Q: The target is BppU N-terminal domain-containing protein, possibly just one domain of it: MATKANLVIDQGTTFSTDLALTDENGDAINLSGYTANSQIRKWYTSTNAAASFTSLINVSSGVISLTLSANQTSNLSSGRYVYDVEIDNGTTISRIVEGIVTVTPQVTR

The starting nanobody, numbered sequentially along its chain, is: QVQLVESGGALVQPGGSLRLSCAASGFTVSYKNARWYRQAPGKEREWVAGMNGGDGGTSYEDSVKGRFTISRDDARNTVYLQMNSLKPEDTAVYYCNVSYKKHYWGQGTQVTVSS

Folding the sequences together gives this model.
Amino acid sequence: MATKANLVIDQGTTFSTDLALTDENGDAINLSGYTANSQIRKWYTSTNAAASFTSLINVSSGVISLTLSANQTSNLSSGRYVYDVEIDNGTTISRIVEGIVTVTPQVTR
Amino acid sequence: QVQLVESGGALVQPGGSLRLSCAASGFTVSYKNARWYRQAPGKEREWVAGMNGGDGGTSYEDSVKGRFTISRDDARNTVYLQMNSLKPEDTAVYYCNVSYKKHYWGQGTQVTVSS
């Protein structure tokens, strides 16, 4: 079952957030063999993703960093979106996080 | 028919370089996860490098980080592993994996690093 986590992205800025994956003992999971994918869409059934996170995997620390460049966040219209994060460990695909993304409008341009 | 074929494995001296290729037919590698594994004689298969299907982000096993580079050429429908500064412990059969809901495997290509 995916963890619910909402994000706030300031339009026109670089965005980064970290996801720490831990086992039942709280120890970092070794992410050897993992891939991660994450998209932002206006709605769950939207044909096109509004943006895709860059998912940087730190294998030994068990951390996945989700990033968007300032150019990417500049191209997101302000408002509400949905997102999730899927991982593939080489045999199983899991949704680890899902939620709402709120993009706040840019003033400086 | 769906197929992945690895090539480029060779015998090379320590410090040398090789580029492995993994050519797909019957499906496209675009937007799919790509991985390289290796298996040395008498050892379990181990993960070497990976690439996210969506954003193309890469990750590496600690022992190869800085020496190996995974890449994907959508126009040639091929995944690559560039291996530099090769060491004898890199000797193994190298396997390509591409996945989109289902996992596809190649047959492997032998890399031998020996003085």
């Amino acid at each position: 079952m995916a963890t619910k986590a909402n994000l706030v992205i300031d339009q026109g800025t670089t965005f980064s957030t970290d996801l720490a994956l831990t086992d039942e003992n709280g120890d970092a999971i070794n992410l050897s063999g993992y891939t991660a994918n994450s998209q932002i869409r206006k709605w769950y059934t939207s044909t096109n993703a509004a943006a895709s996170f860059t998912s940087l995997i730190n294998v030994s620390s068990g951390v996945i960093s989700l990033t968007l460049s300032a150019n990417q966040t500049s191209n997101l219209s302000s408002g509400r979106y949905v997102y999730d994060v899927e991982i593939d460990n080489g045999t199983t695909i899991s949704r680890i996080v899902e939620g709402i993304v709120t993009v706040t409008p840019q003033v400086t341009r | 028919q769906v197929q992945l074929v690895e090539s480029g494995g060779a015998l090379v001296q320590p410090g040398g370089s090789l580029r492995l290729s993994c050519a797909a037919s019957g499906f496209t590698v675009s937007y799919k996860n790509a991985r390289w594994y290796r298996q040395a004689p008498g050892k379990e298969r181990e993960w070497v490098a990976g690439m996210n299907g969506g954003d193309g982000g890469t990750s590496y096993e600690d022992s190869v980080k800085g020496r190996f580079t995974i890449s994907r050429d959508d126009a040639r429908n091929t995944v690559y592993l560039q291996m530099n500064s090769l060491k004898p412990e890199d000797t193994a059969v190298y396997y390509c994996n591409v996945s989109y809901k289902k996992h596809y495997w190649g047959q492997g290509t032998q890399v031998t690093v020996s003085s």

A: Every structure and outcome here is a model's prediction rather than a measurement.

Q: What does N52T, in the binder's CDR2, do?

A: Predicted affinity decreases sharply. Binder N52 hydrogen-bonds to the backbone of target A36 and S55 and packs against A36, whereas the variant has no reliable bound structure. Threonine is shorter and lacks the amide, so it probably cannot bridge those two strands.

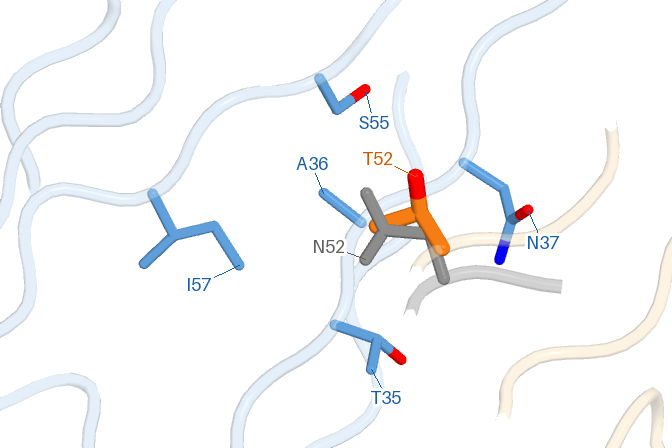
N52T beside target T35, A36, N37, S55 and I57, with the old side chain gray, the new one orange and the target's residues blue. In every panel, a dashed line is a polar contact in that particular model; the text goes by what most predictions agree on, which may be fewer bonds.

Q: How does S99E, in CDR3, fare?

A: It brings a large decrease in predicted affinity. Binder S99 only grazes target D88, and with glutamate the model finds no convincing complex. A longer, negatively charged side chain may both crowd and repel that aspartate.

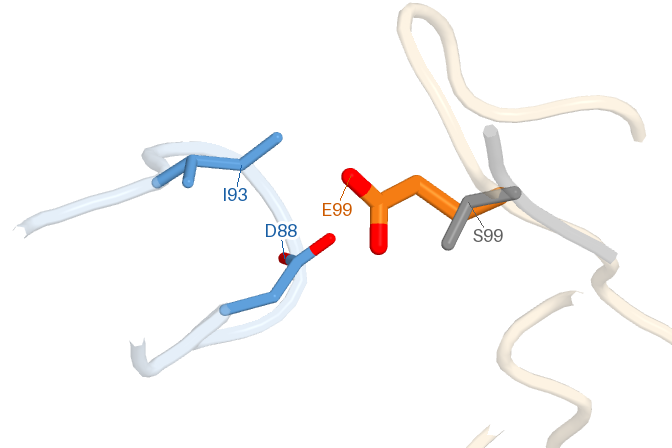
S99E laid onto the earlier design's pose, near target D88 and I93.

Q: What about N52D?

A: Predicted affinity decreases steeply, and the binding mode becomes uncertain. Aspartate has asparagine's shape but cannot donate a hydrogen bond from its side chain. Together with N52T, this suggests that the backbone of target A36 and S55 needs a donor with the right reach.

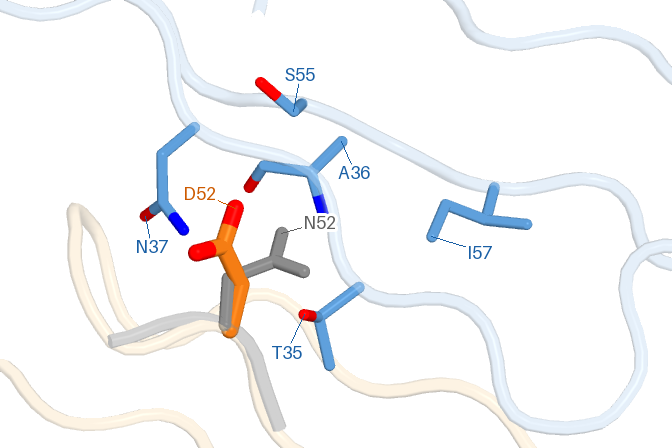
N52D laid onto the earlier design's pose, near target T35, A36, N37, S55 and I57.

Q: And D55E in CDR2 together with S99N?

A: The pair greatly decreases predicted affinity. In the baseline, binder D55 rests against target T54 and hydrogen-bonds to the backbone of target S55, while binder S99 brushes D88. Both side chains grow and no dependable complex emerges, but this variant alone cannot show which substitution is responsible.

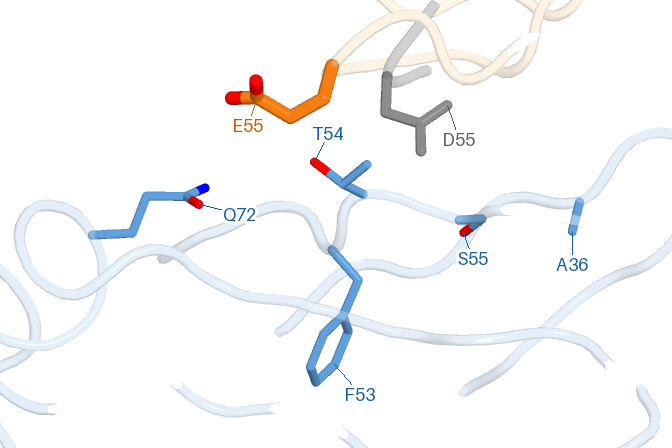
D55E with target A36, F53, T54, S55 and Q72.

Q: What happens with H103Y, in CDR3?

A: Predicted affinity increases, and this variant becomes the baseline. The histidine packs against target G90 and bonds to its backbone. Tyrosine gives up that bond but lies against D88, G90 and T91, hydrogen-bonding to D88 and the backbone of T92. Its larger ring and hydroxyl seem to engage more of this target loop.

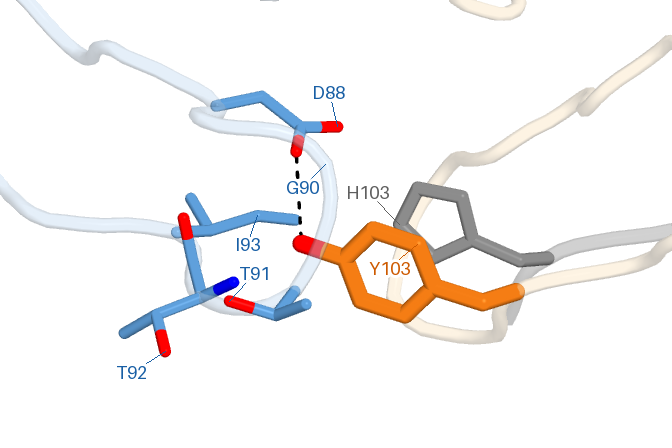
H103Y with target D88, G90, T91, T92 and I93.

Q: How does N33Q, in CDR1, compare?

A: There is a large decrease in predicted affinity. Binder N33 hydrogen-bonds to target T35, N37 and D88 and packs against T35 and D88; with glutamine, the binder cannot be placed with confidence. The amide is the same, so the extra carbon probably pushes it out of position.

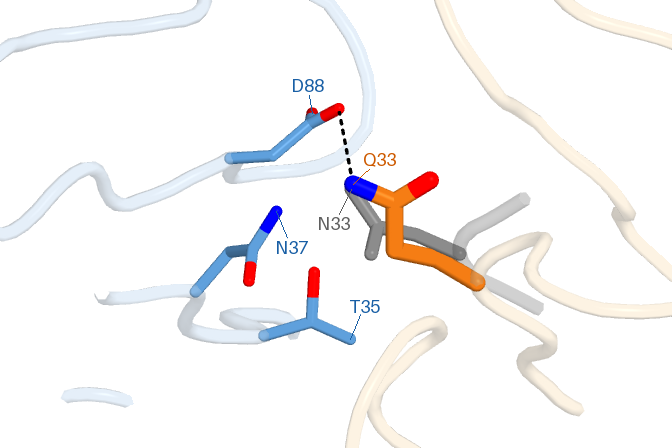
N33Q with target T35, N37 and D88.

Q: What does R35H, also in CDR1, do?

A: Predicted affinity decreases heavily, with no trustworthy complex. Binder R35 forms a salt bridge with target D88, hydrogen-bonds to the backbone of G33 and D88, and packs against G33. Histidine is shorter and mostly uncharged, so it is unlikely to sustain that network.

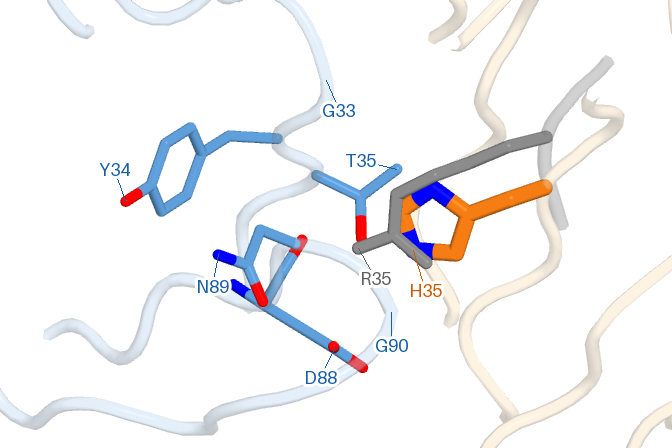
R35H with target G33, Y34, T35, D88, N89 and G90.

Q: What about G57S in CDR2 with Y100D in CDR3?

A: Together they increase predicted affinity, and both enter the baseline. Neither original residue has a consistent contact with the target. Binder S57 now just brushes target T54, S55 and L56, and binder D100 grazes I93. Such faint contacts do not explain the gain, and neither substitution can be credited separately.

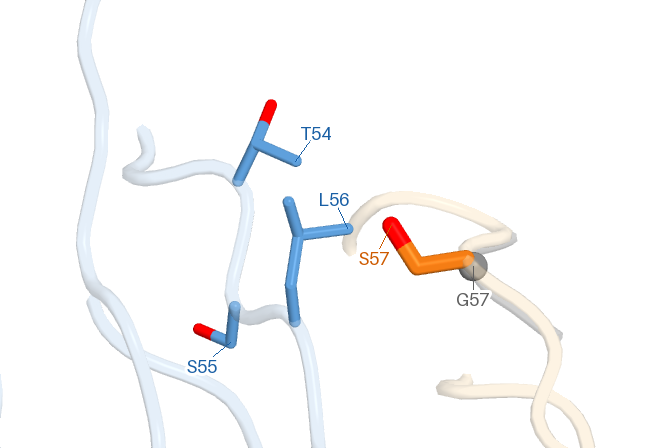
G57S with target T54, S55 and L56.

Q: How does G54Y, in CDR2, turn out?

A: Predicted affinity is about the same, so the baseline stays. Binder position 54 hydrogen-bonds to target N37 through its own backbone, which tyrosine preserves. The ring adds packing against N37, while binder N52 loses its packing against T35. There appears to be room for bulk, but little reward.

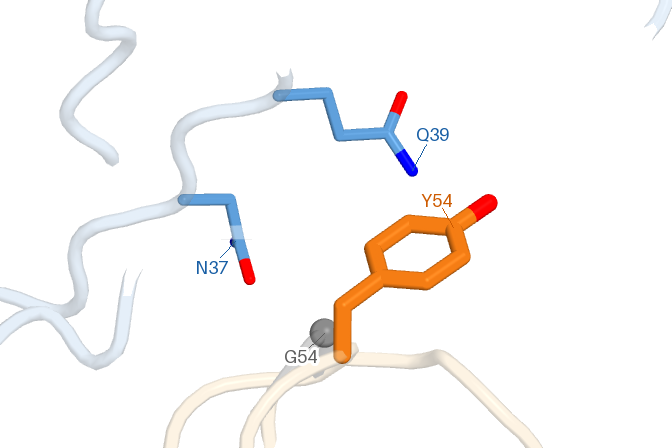
G54Y with target N37 and Q39.

Q: And S59V, in CDR2?

A: This substitution sharply decreases predicted affinity. Serine and valine both make only glancing contact with target Y34, I57 and V59, and binder Y103 even gains a hydrogen bond to the backbone of target T91. The contacts leave the loss unexplained.

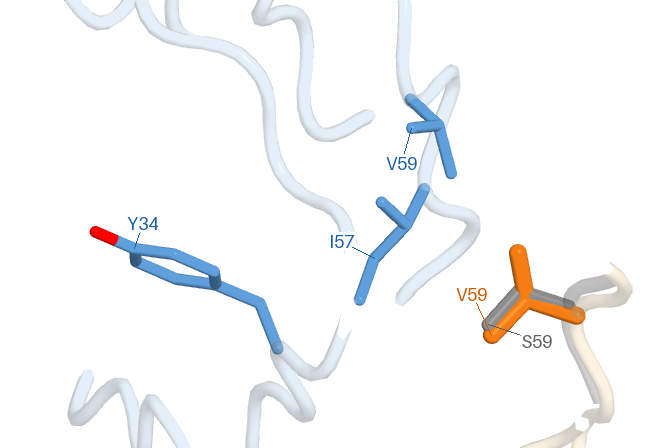
S59V with target Y34, I57 and V59.

Q: What comes of N97Q, in CDR3?

A: An increase in predicted affinity makes this the new baseline. Binder N97 has no consistent target contact, but glutamine hydrogen-bonds to the backbone of target G90, plausibly because its extra carbon brings the amide within reach. Binder R35 also gains packing against G90, while binder S99 loses a hydrogen bond it has in the preceding baseline, to target D88.

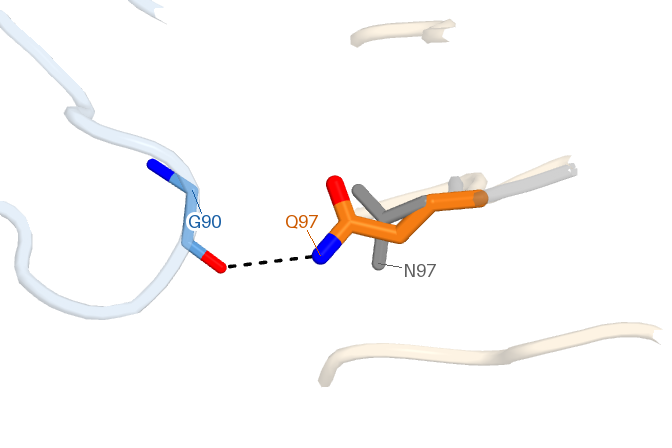
N97Q with target G90.

Q: How does N33Y fare?

A: Predicted affinity decreases by a wide margin. Binder N33 at this stage hydrogen-bonds to target T35 and N37 and packs against T35, while tyrosine yields no credible bound arrangement. As with glutamine, the likely problem is a side chain too large for a closely fitted polar site.

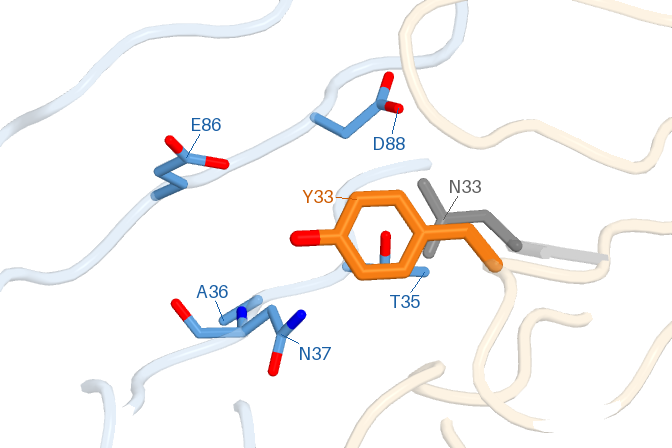
N33Y with target T35, A36, N37, E86 and D88.

Q: What about R35Y?

A: The decrease in predicted affinity is large, and the binder's placement is uncertain. Besides its salt bridge and backbone bonds, binder R35 now hydrogen-bonds to target T35 and packs against G90. Tyrosine is long, but its neutral, rigid ring and single hydroxyl probably cannot replace a charged group with several donors.

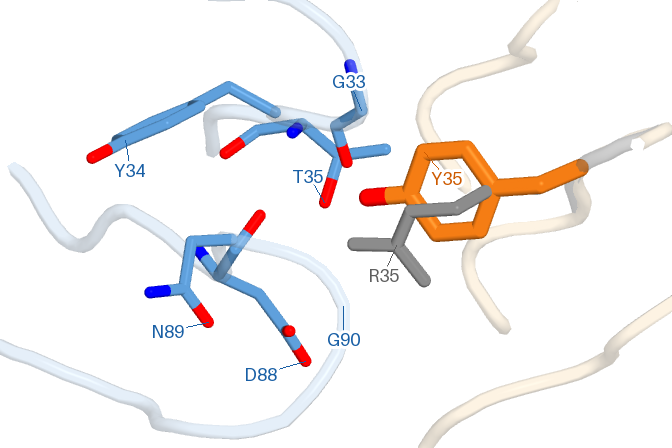
R35Y laid onto the earlier design's pose, near target G33, Y34, T35, D88, N89 and G90.

Q: What does D55E do by itself?

A: It leaves predicted affinity essentially unchanged and is not kept. Like aspartate, glutamate packs against target T54 and bonds to the backbone of target S55; binder G53 also gains a backbone hydrogen bond to N37. This tolerance points to S99N as the cause of the earlier pair's loss, although the baseline has changed since then.

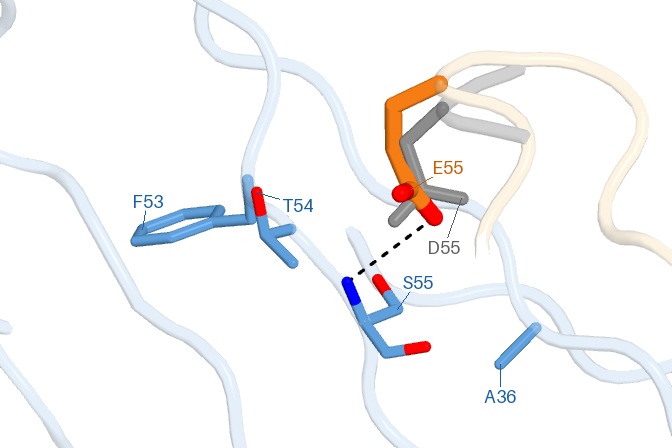
D55E with target A36, F53, T54 and S55.

Q: And S57Q?

A: Predicted affinity holds about level, and serine stays. Where binder S57 skims target T54, S55 and L56, the longer glutamine packs against T54 and L56. Closer contact with this strand evidently adds little.

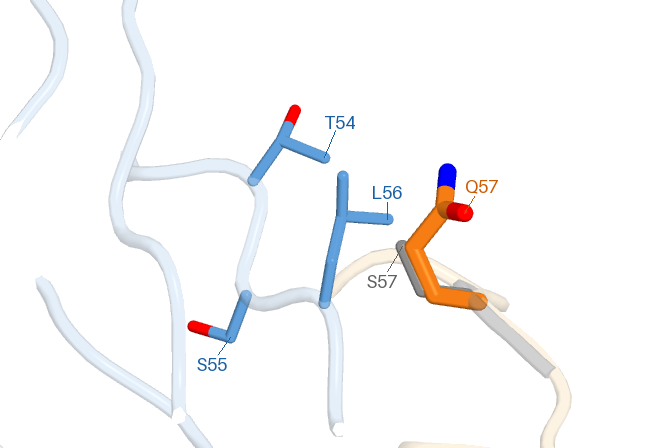
S57Q with target T54, S55 and L56.

Q: How does G54H compare?

A: There is no appreciable change in predicted affinity, so glycine remains. Histidine keeps the backbone hydrogen bond to target N37 and packs against it, and binder G53 adds its own backbone bond to N37. As with tyrosine, the side chain seems to matter little where the backbone makes the bond.

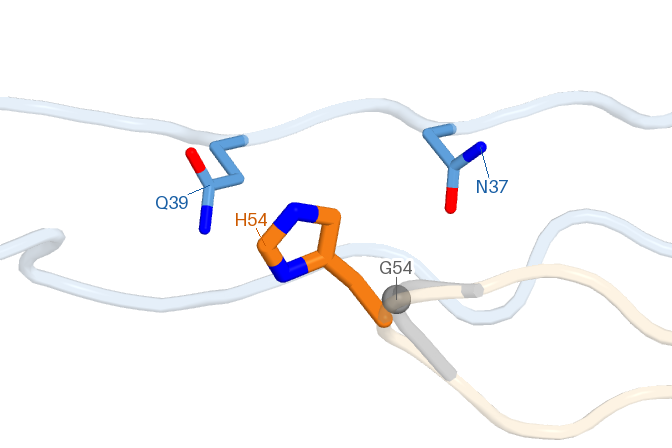
G54H with target N37 and Q39.

Q: What happens with R35V?

A: Predicted affinity decreases drastically, and no reliable complex is found. Small, nonpolar valine can supply neither arginine's salt bridge to target D88 nor its hydrogen bonds to T35 and the backbone of G33 and D88. Histidine, tyrosine and valine all lack arginine's combination of reach, charge and donors, which probably explains their shared outcome.

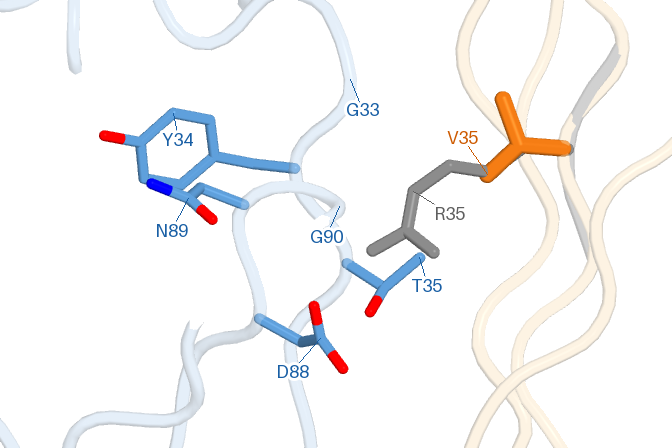
R35V laid onto the earlier design's pose, near target G33, Y34, T35, D88, N89 and G90.

Q: Which design is best overall?

A: The one carrying G57S, N97Q, Y100D and H103Y. Its predicted affinity is far higher than the starting design's, and its interface is modelled with confidence.

Its sequence is: QVQLVESGGALVQPGGSLRLSCAASGFTVSYKNARWYRQAPGKEREWVAGMNGGDGSTSYEDSVKGRFTISRDDARNTVYLQMNSLKPEDTAVYYCQVSDKKYYWGQGTQVTVSS

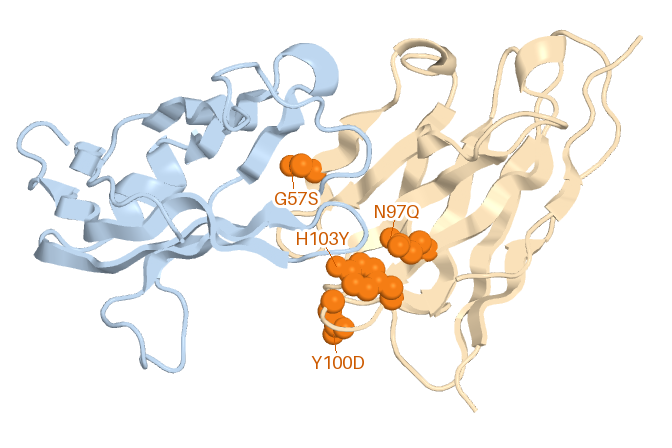
The whole final complex, with the target pale blue, the binder pale orange and the side chains that differ from the start shown as orange spheres.

Q: What does this target want from a binder?

A: The predictions favor precisely placed hydrogen bonds, many to the target's backbone, around a salt bridge. They call for arginine at binder position 35 to pair with target D88, asparagine at 33 for target T35 and N37, and asparagine at 52 for the backbone of target A36 and S55. Along the target's stretch from D88 to T92, they favor longer polar side chains: glutamine at binder position 97 and tyrosine at 103.

Binder framework residue W47 packs against target S32, G33 and V59, though no variant tests it. Binder S57 and D100 are supported only as a pair. Position 54 tolerates rings, 55 either acid and 57 glutamine, all without a predicted gain.

The predictions argue against replacing binder N33, R35 or N52, even with a close relative, and against valine at 59. They also favor keeping the small serine at 99, beside target D88, over glutamate and probably asparagine.